Student: The target is a cyclic nucleotide-binding domain-containing protein from Pseudomonadota, possibly just one domain of it: MDLSKEGKMNELDAIQASLASFTKRLDEVSNDRFNELRKCSFFDPIPSEWLKPVAEHSQIRTFSAGDRLTEEGDDMDAFYVILFGTATVYYSKKVVGTIRSGECIGEGMFFANENISRSATVIADGQLISAEIRKSGIDMLSGEAKAYMDKALLLALFKKLQGANRKIEELLR

The starting design is a nanobody, numbered sequentially along its chain: QVQLQESGGGLVQAGGSLRLSCAASGSISSVYLMTWYRQAPGKQREWVATMYSEGRKDYASSVEGRFTLSRDNAKNTVYLQMNSLKPEDTAVYYCNLKQDLASYWGQGTQVTVSS

The two are predicted to dock like this:
């Protein structure tokens, strides 16, 4: 069977179109991930240039009511930012607080030598979407991207501290 | 087992006030969260305010300054005083208790704010 010159050209065109479509889908997935992180206030301190590699090393996770994001005793090898929904935090089965959109879980990963902020049990209250960023993904970031991630985390923790101080003042009145 | 019963909902004109109650019965831990959520038709359930067992209170920004939590420990009841009500506060309000890795829900009370 002898393929015509026009037939070979059509076949190459179809292959090239398929590759272009596949490349477009990969770009769309990356852009979707970036867009989801950009909407979240936790990431506000990170310029878009440096948020792109953070998004590339993150994974969007979805949870339903009762799902456990983490369990007490787990290794601290992932960091989570709540994009949508809320979760409840427990230590030794006792509730200690909630995590809401724009807040994070597992920040001890950033400070762990052998050290441990102890994992909590964190349970989704309902539908919840998070960005999961594993330690291996953080280690792949450039120094600038890491520095901006550290800044974002620091500001988030500072806001939590300010909130805690204000509530202590209210209780002491 | 814990059972929750909301009450105090109703129809009110914009600018008006309502007080919601959430009465809890059963085995209530000394460490718990009591949370108000609300859900308007066609929307996802939204966090409104949380009372911690030690007395700490948190509010969503959309209601802070207008809604106030209080409680009566003798009755195991948490109250949500809702002032300066707006039509966008119209929703079914749900009470939730979390303790000991478990979550308990009431059946909800309707709040309707007319313009």

How does it sit?

Tutor: All structures and binding changes here are computed, not measured in a lab. The nanobody lies mainly against the target's strands. In CDR1, Val31 and Leu33 touch target Val95. In CDR2, Tyr52 meets target Gly97, and Arg56 reaches Lys167 on a target helix. In CDR3, Lys98 and Asp100 form salt bridges with target Asp125 and Lys94 respectively, while Leu101 rests against target Tyr90, Lys93 and Thr121. Framework residues Tyr37, Gln44 and Trp47 also make contact.

Student: With p.Asp100Asn and p.Leu101Gly in CDR3, does the binder become less sticky?

Tutor: Yes, it is predicted to be far less sticky, with no reliable placement on the target. Asparagine lacks the charge that paired with target Lys94, and glycine has no side chain to lay against target Tyr90. Either loss could matter. The starting sequence remains our working design.

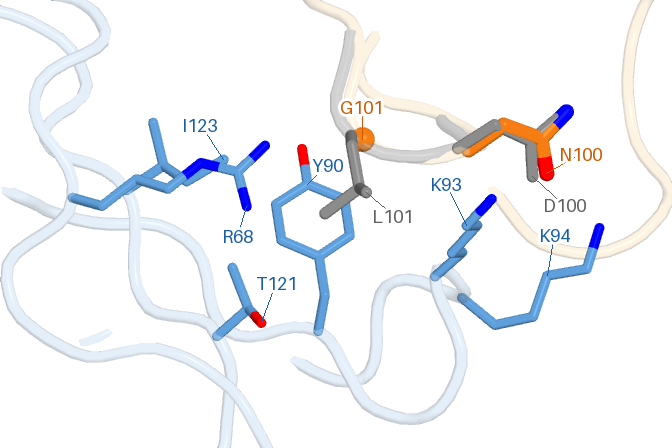
Mutations p.Leu101Gly and p.Asp100Asn, overlaid on the earlier pose near target Tyr90, Lys93 and Lys94, with old side chains gray, new ones orange and target residues blue. In every panel, a dashed line is a polar contact in that particular model; the discussion ignores those that don't recur across predictions.

Student: Which way do p.Arg56Tyr, p.Asp100Glu and p.Leu101Phe shift affinity?

Tutor: Upward, by prediction. Tyr56 keeps the contact with target Lys167 without bringing a like charge, and adds target Glu170. Phe101 keeps leucine's partners and extends to target Ile123, as suits a larger hydrophobic group. Glu100 trades the salt bridge for a backbone-to-backbone hydrogen bond with target Lys93, and binder Leu33 now reaches target Gly97. The credit can't be divided, and all three mutations enter the working design.

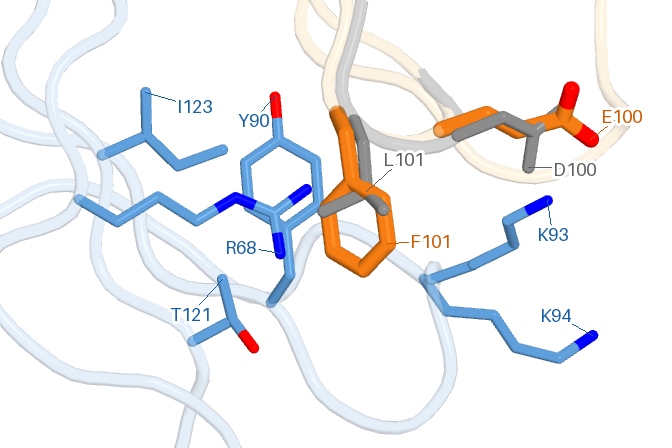
Mutations p.Leu101Phe and p.Asp100Glu beside target Tyr90, Lys93, Lys94 and Ile123.

Student: What's the binding outcome of p.Tyr32Leu, p.Leu33Asp and p.Phe101Val?

Tutor: A large predicted reduction, and no trustworthy pose. Tyr32 only grazed target Val95, but Asp33 puts a charge where leucine met that hydrophobic valine. Val101 may also be too short to span phenylalanine's patch. The working design stays.

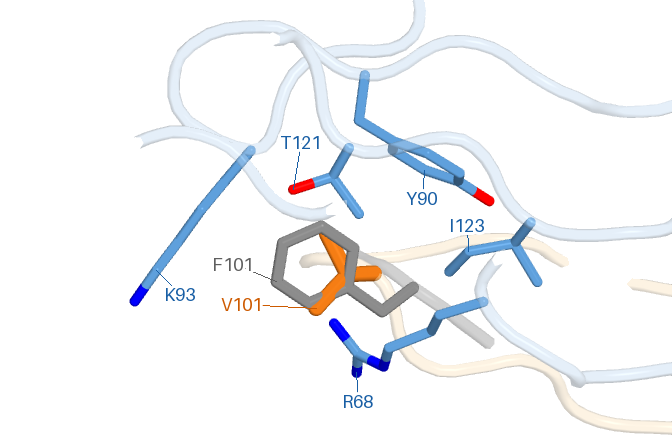
Mutation p.Phe101Val near target Tyr90, Lys93, Thr121 and Ile123.

Student: Would p.Tyr32Phe with p.Tyr56Arg disrupt binding?

Tutor: Yes, severely in the prediction, so neither is kept. Position 32 skims target Val95 with either ring. Arg56 loses target Glu170 and sets its positive charge close to target Lys167, making repulsion a plausible contributor.

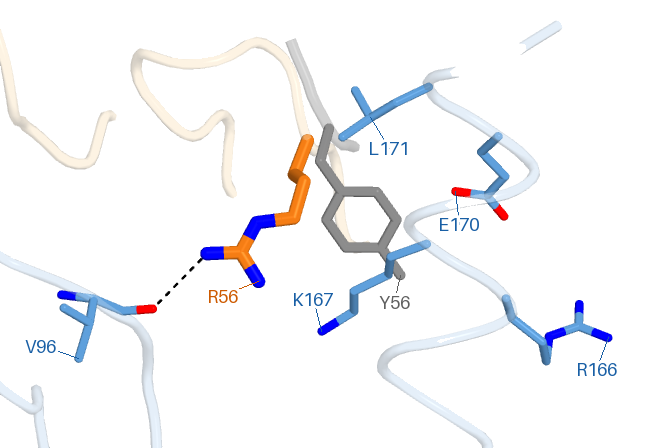
Mutation p.Tyr56Arg near target Lys167, Glu170 and Leu171.

Student: Your verdict on p.Leu33Pro with p.Gly55Ser: tighter, looser or the same?

Tutor: Much looser, as modelled, with no settled pose, so we drop both. Leu33 lay against target Val95 and Gly97; proline has less reach and constrains the backbone. Gly55 hardly met target Glu170 and Leu171, though its flexibility may help shape CDR2.

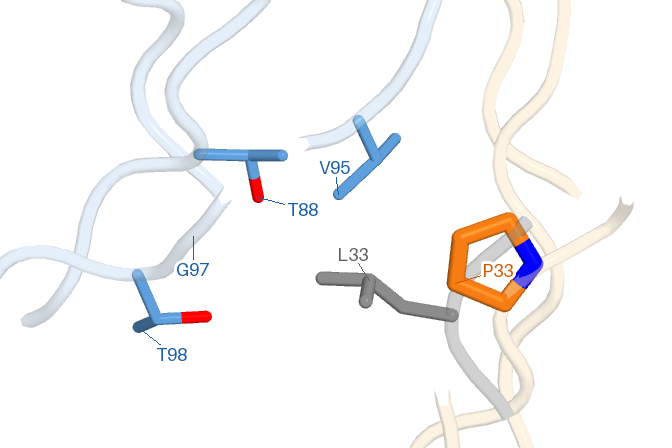
Mutation p.Leu33Pro near target Val95 and Gly97.

Student: Is binding lost with p.Thr50Val, p.Gly55Asp and p.Lys98Ser?

Tutor: Predicted binding declines, and the nanobody sits differently. Ser98 hydrogen-bonds to the backbone of target Val95, replacing lysine's contact with target Thr88 and salt bridge to Asp125. Position 50, previously without a steady partner, touches target Lys93, while Asp55 lands near the like-charged target Asp67. Losing the salt bridge may have freed the binder to shift. None carries forward.

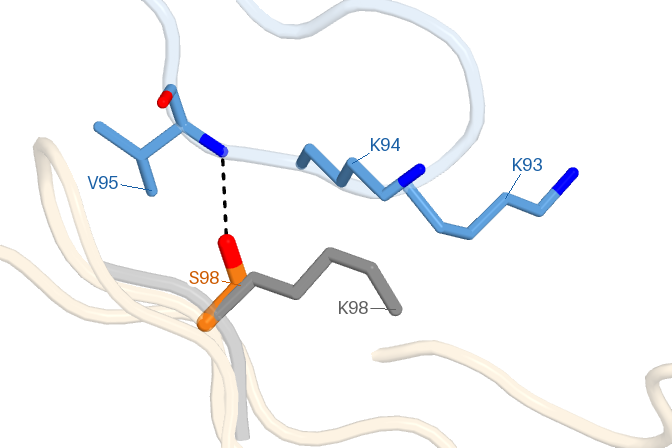
Mutation p.Lys98Ser near target Lys93, Lys94 and Val95, with the old binder overlaid on the new pose.

Student: Do p.Leu33Thr and p.Phe101Tyr make the binder less sticky?

Tutor: Yes, less sticky in the prediction. Tyr101 retains the ring's contacts and adds a hydrogen bond to the backbone of target Lys93, but the smaller Thr33 loses target Gly97. Elsewhere, binder Tyr52 and Glu100 gain contacts, while Val31 slips off target Val95 and Lys98 fits less closely against target Asp125. An extra hydrogen bond doesn't guarantee a better interface. We keep the working design.

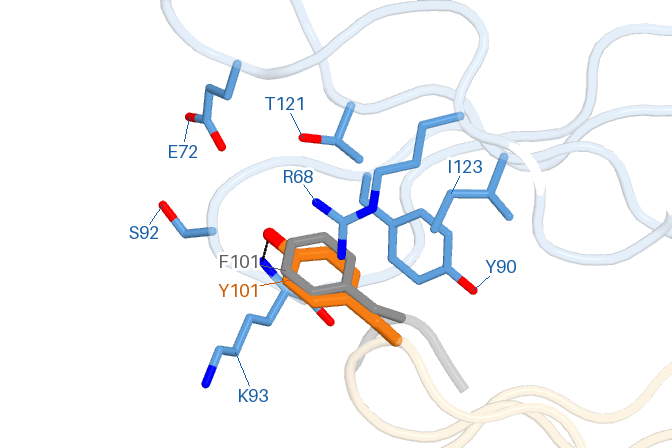
Mutation p.Phe101Tyr beside target Tyr90, Lys93, Thr121 and Ile123.

Student: Where does affinity go with p.Val31Glu and p.Lys98Asp?

Tutor: Sharply downward, the prediction says, leaving no dependable pose. Asp98 would face target Asp125, probably turning attraction into repulsion. Glu31 also brings a charge to where valine touched target Lys94 and Val95. Both are set aside.

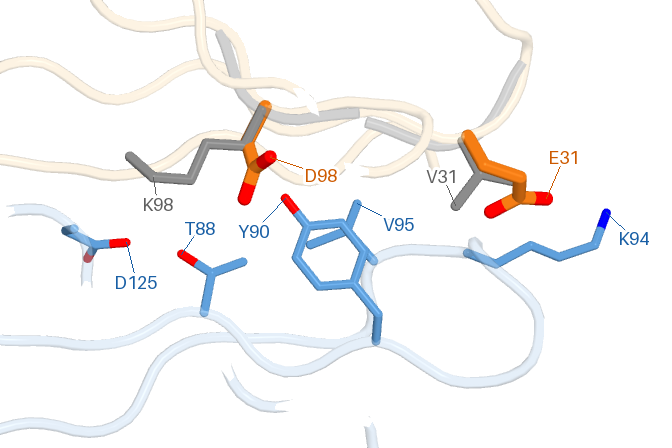
Mutations p.Lys98Asp and p.Val31Glu, overlaid on the earlier pose near target Lys94, Val95 and Asp125.

Student: What comes of p.Tyr52Arg, p.Tyr56Phe and p.Phe101Asp?

Tutor: A steep reduction in expected binding, with the placement uncertain, so none stays. Tyr52 rested on target Gly97 and Lys167, where arginine could be repelled. Asp101 replaces a ring with a small charged group on a largely nonpolar patch. With those alongside, we can't tell whether Tyr56 needs its hydroxyl.

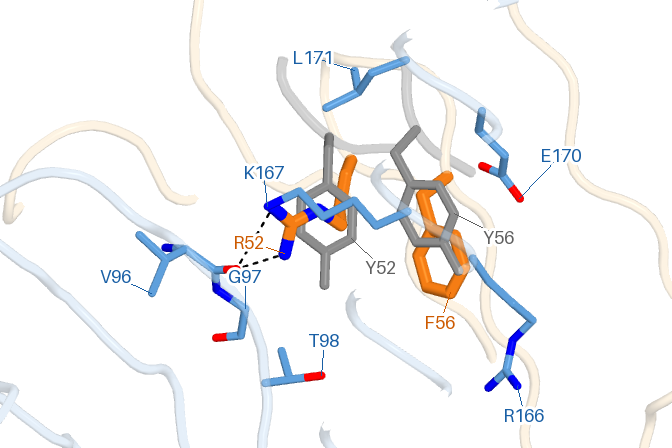
Mutations p.Tyr52Arg and p.Tyr56Phe near target Gly97, Lys167 and Glu170.

Student: Would p.Tyr52Thr, p.Tyr56His and p.Phe101His disrupt binding?

Tutor: Yes, predicted binding suffers badly, and no clear pose emerges. Three large rings that covered the target's strands and helix give way to smaller side chains, which probably bury less surface. The working design is unchanged.

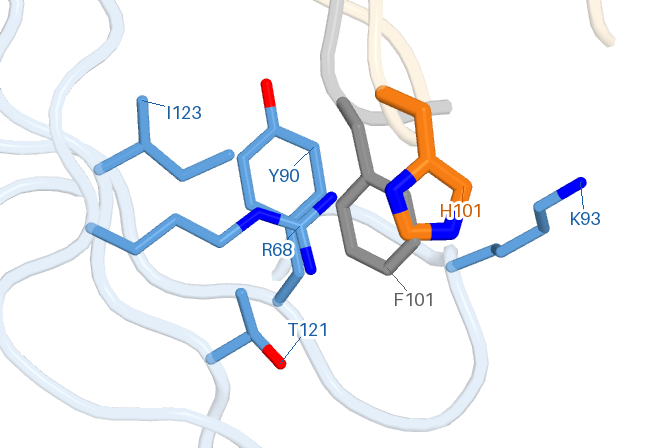
Mutation p.Phe101His, overlaid on the earlier pose near target Tyr90, Thr121 and Ile123.

Student: Tighter, looser or the same with p.Asp58Thr and p.Phe101His?

Tutor: Far looser by prediction, again without a credible pose. Histidine is more polar than phenylalanine and may suit target Tyr90 and Ile123 poorly. Asp58 only brushed target Arg100, but threonine removes a complementary charge, so histidine can't take all the blame. Neither is retained.

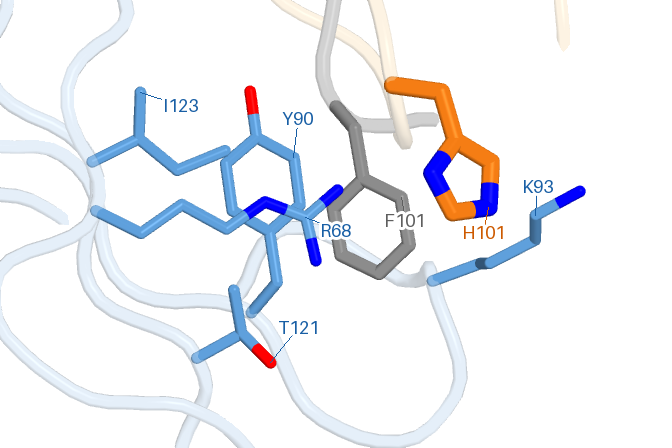
Mutation p.Phe101His, overlaid on the earlier pose near target Tyr90, Lys93 and Ile123.

Student: Is binding lost with p.Tyr56His, p.Lys57Arg and p.Lys98Tyr?

Tutor: Yes, computed binding falls greatly, and the pose is unresolved. Tyr98 cannot form the salt bridge to target Asp125, and His56 offers target Lys167 and Glu170 a smaller ring. Position 57 keeps its charge and scarcely touched the target, so it seems a less likely cause. We discard all three.

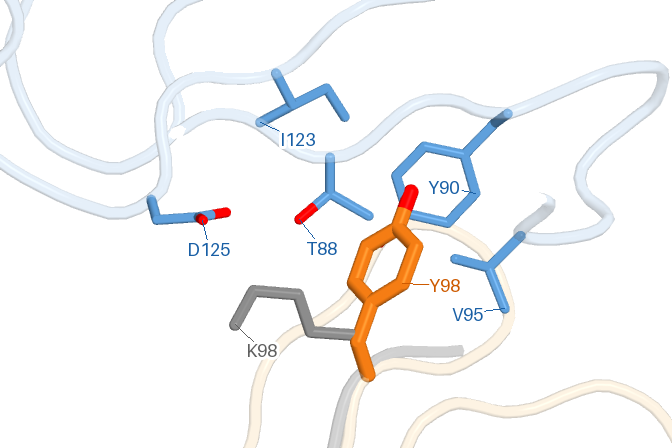
Mutation p.Lys98Tyr, overlaid on the earlier pose near target Thr88, Tyr90 and Asp125.

Student: With p.Val31Asp and p.Tyr56Arg, is the binder less sticky?

Tutor: Yes, far less, as modelled. Asp31 keeps target Lys94 but loses Val95, and binder Leu33 leaves target Gly97. Arg56 gives up target Glu170, gaining Leu171 and a hydrogen bond to the backbone of Val96. It again sits near target Lys167, and repulsion may offset those gains. Neither mutation is adopted.

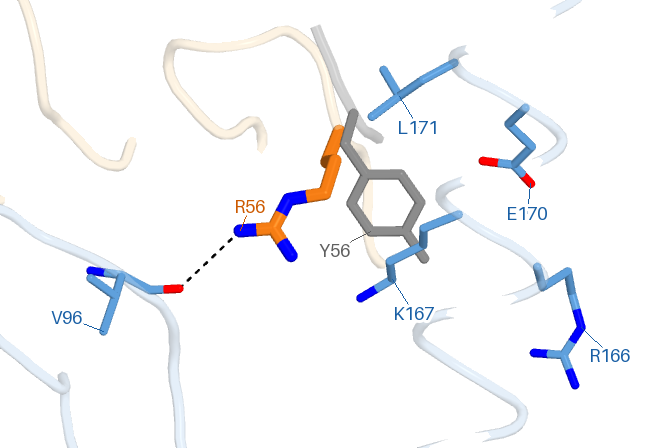
Mutation p.Tyr56Arg near target Val96, Lys167 and Leu171.

Student: Which direction does affinity take with p.Tyr32Phe, p.Tyr56Asp and p.Glu100Trp?

Tutor: It is expected to drop steeply, and no convincing pose appears. Asp56 might complement target Lys167, but it loses the ring and could repel target Glu170. Glu100 bonded to target Lys93 through its backbone, and position 32 made little contact, so the old contacts say little about those two changes. The working design stands.

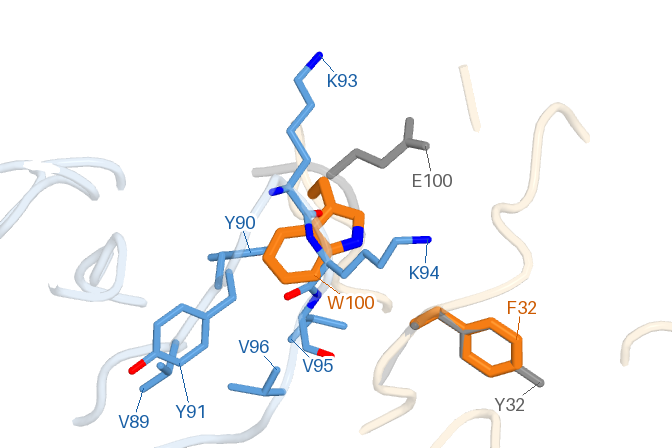
Mutations p.Glu100Trp and p.Tyr32Phe, overlaid on the earlier pose near target Lys93, Lys94 and Val95.

Student: What's the binding outcome of p.Val31Asn with p.Ala102Lys?

Tutor: A predicted improvement. Asn31 still rests against target Lys94 and swaps valine's packing on target Val95 for a hydrogen bond to its backbone. A neutral amide suits an exposed strand backbone. Lys102, like alanine, only grazes target Tyr90, so contacts don't reveal its contribution. Neither is tested alone, and both join the working design.

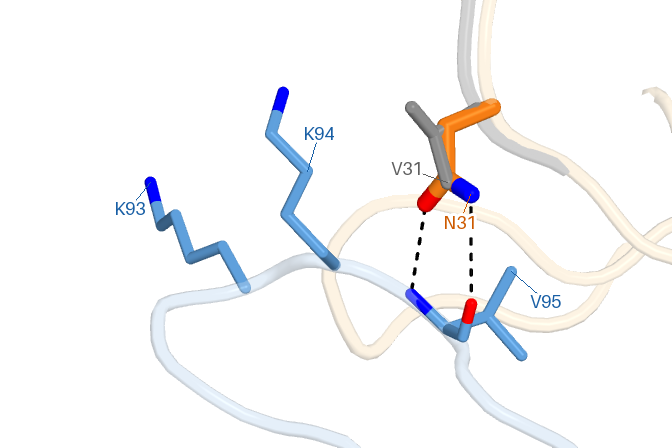
Mutation p.Val31Asn beside target Lys93, Lys94 and Val95.

Student: Which candidate is best overall?

Tutor: That one, carrying p.Val31Asn, p.Arg56Tyr, p.Asp100Glu, p.Leu101Phe and p.Ala102Lys. It is predicted to bind far better than the start, with moderate confidence in its interface. Its sequence is: QVQLQESGGGLVQAGGSLRLSCAASGSISSNYLMTWYRQAPGKQREWVATMYSEGYKDYASSVEGRFTLSRDNAKNTVYLQMNSLKPEDTAVYYCNLKQEFKSYWGQGTQVTVSS

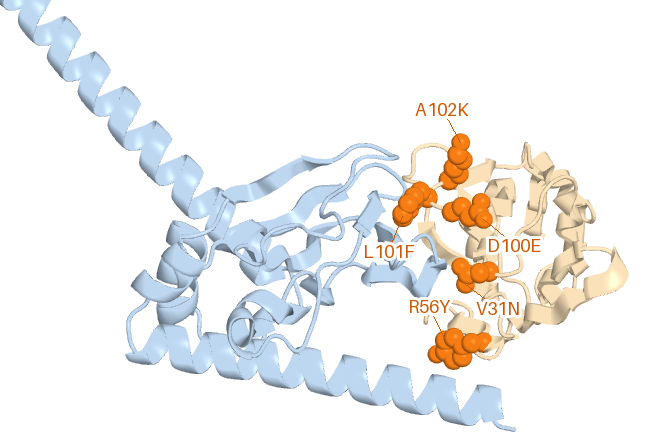
The final complex, with the target pale blue, the binder pale orange and side chains that differ from the start as orange spheres.

Student: So what does this target want?

Tutor: Every candidate combines mutations, so preferences at single positions are inferences. On the target's strands, the predictions favor a hydrophobic ring at binder position 101 against Tyr90, Lys93, Thr121 and Ile123, and lysine at 98 paired with Asp125. They favor leucine at 33 over target Val95 and Gly97, and neutral asparagine at 31 bonding to the Val95 backbone. Against the target helix, they favor tyrosines at 52 and 56 around Lys167. Binder Glu54 on target Leu171, a salt bridge from binder Asp58 to target Arg100, and framework Gln44 and Trp47 complete the interface.

The predictions argue against acidic residues at binder positions 31, 33 and 98, arginine near target Lys167, and smaller or more polar replacements at 33, 52, 56 and 101.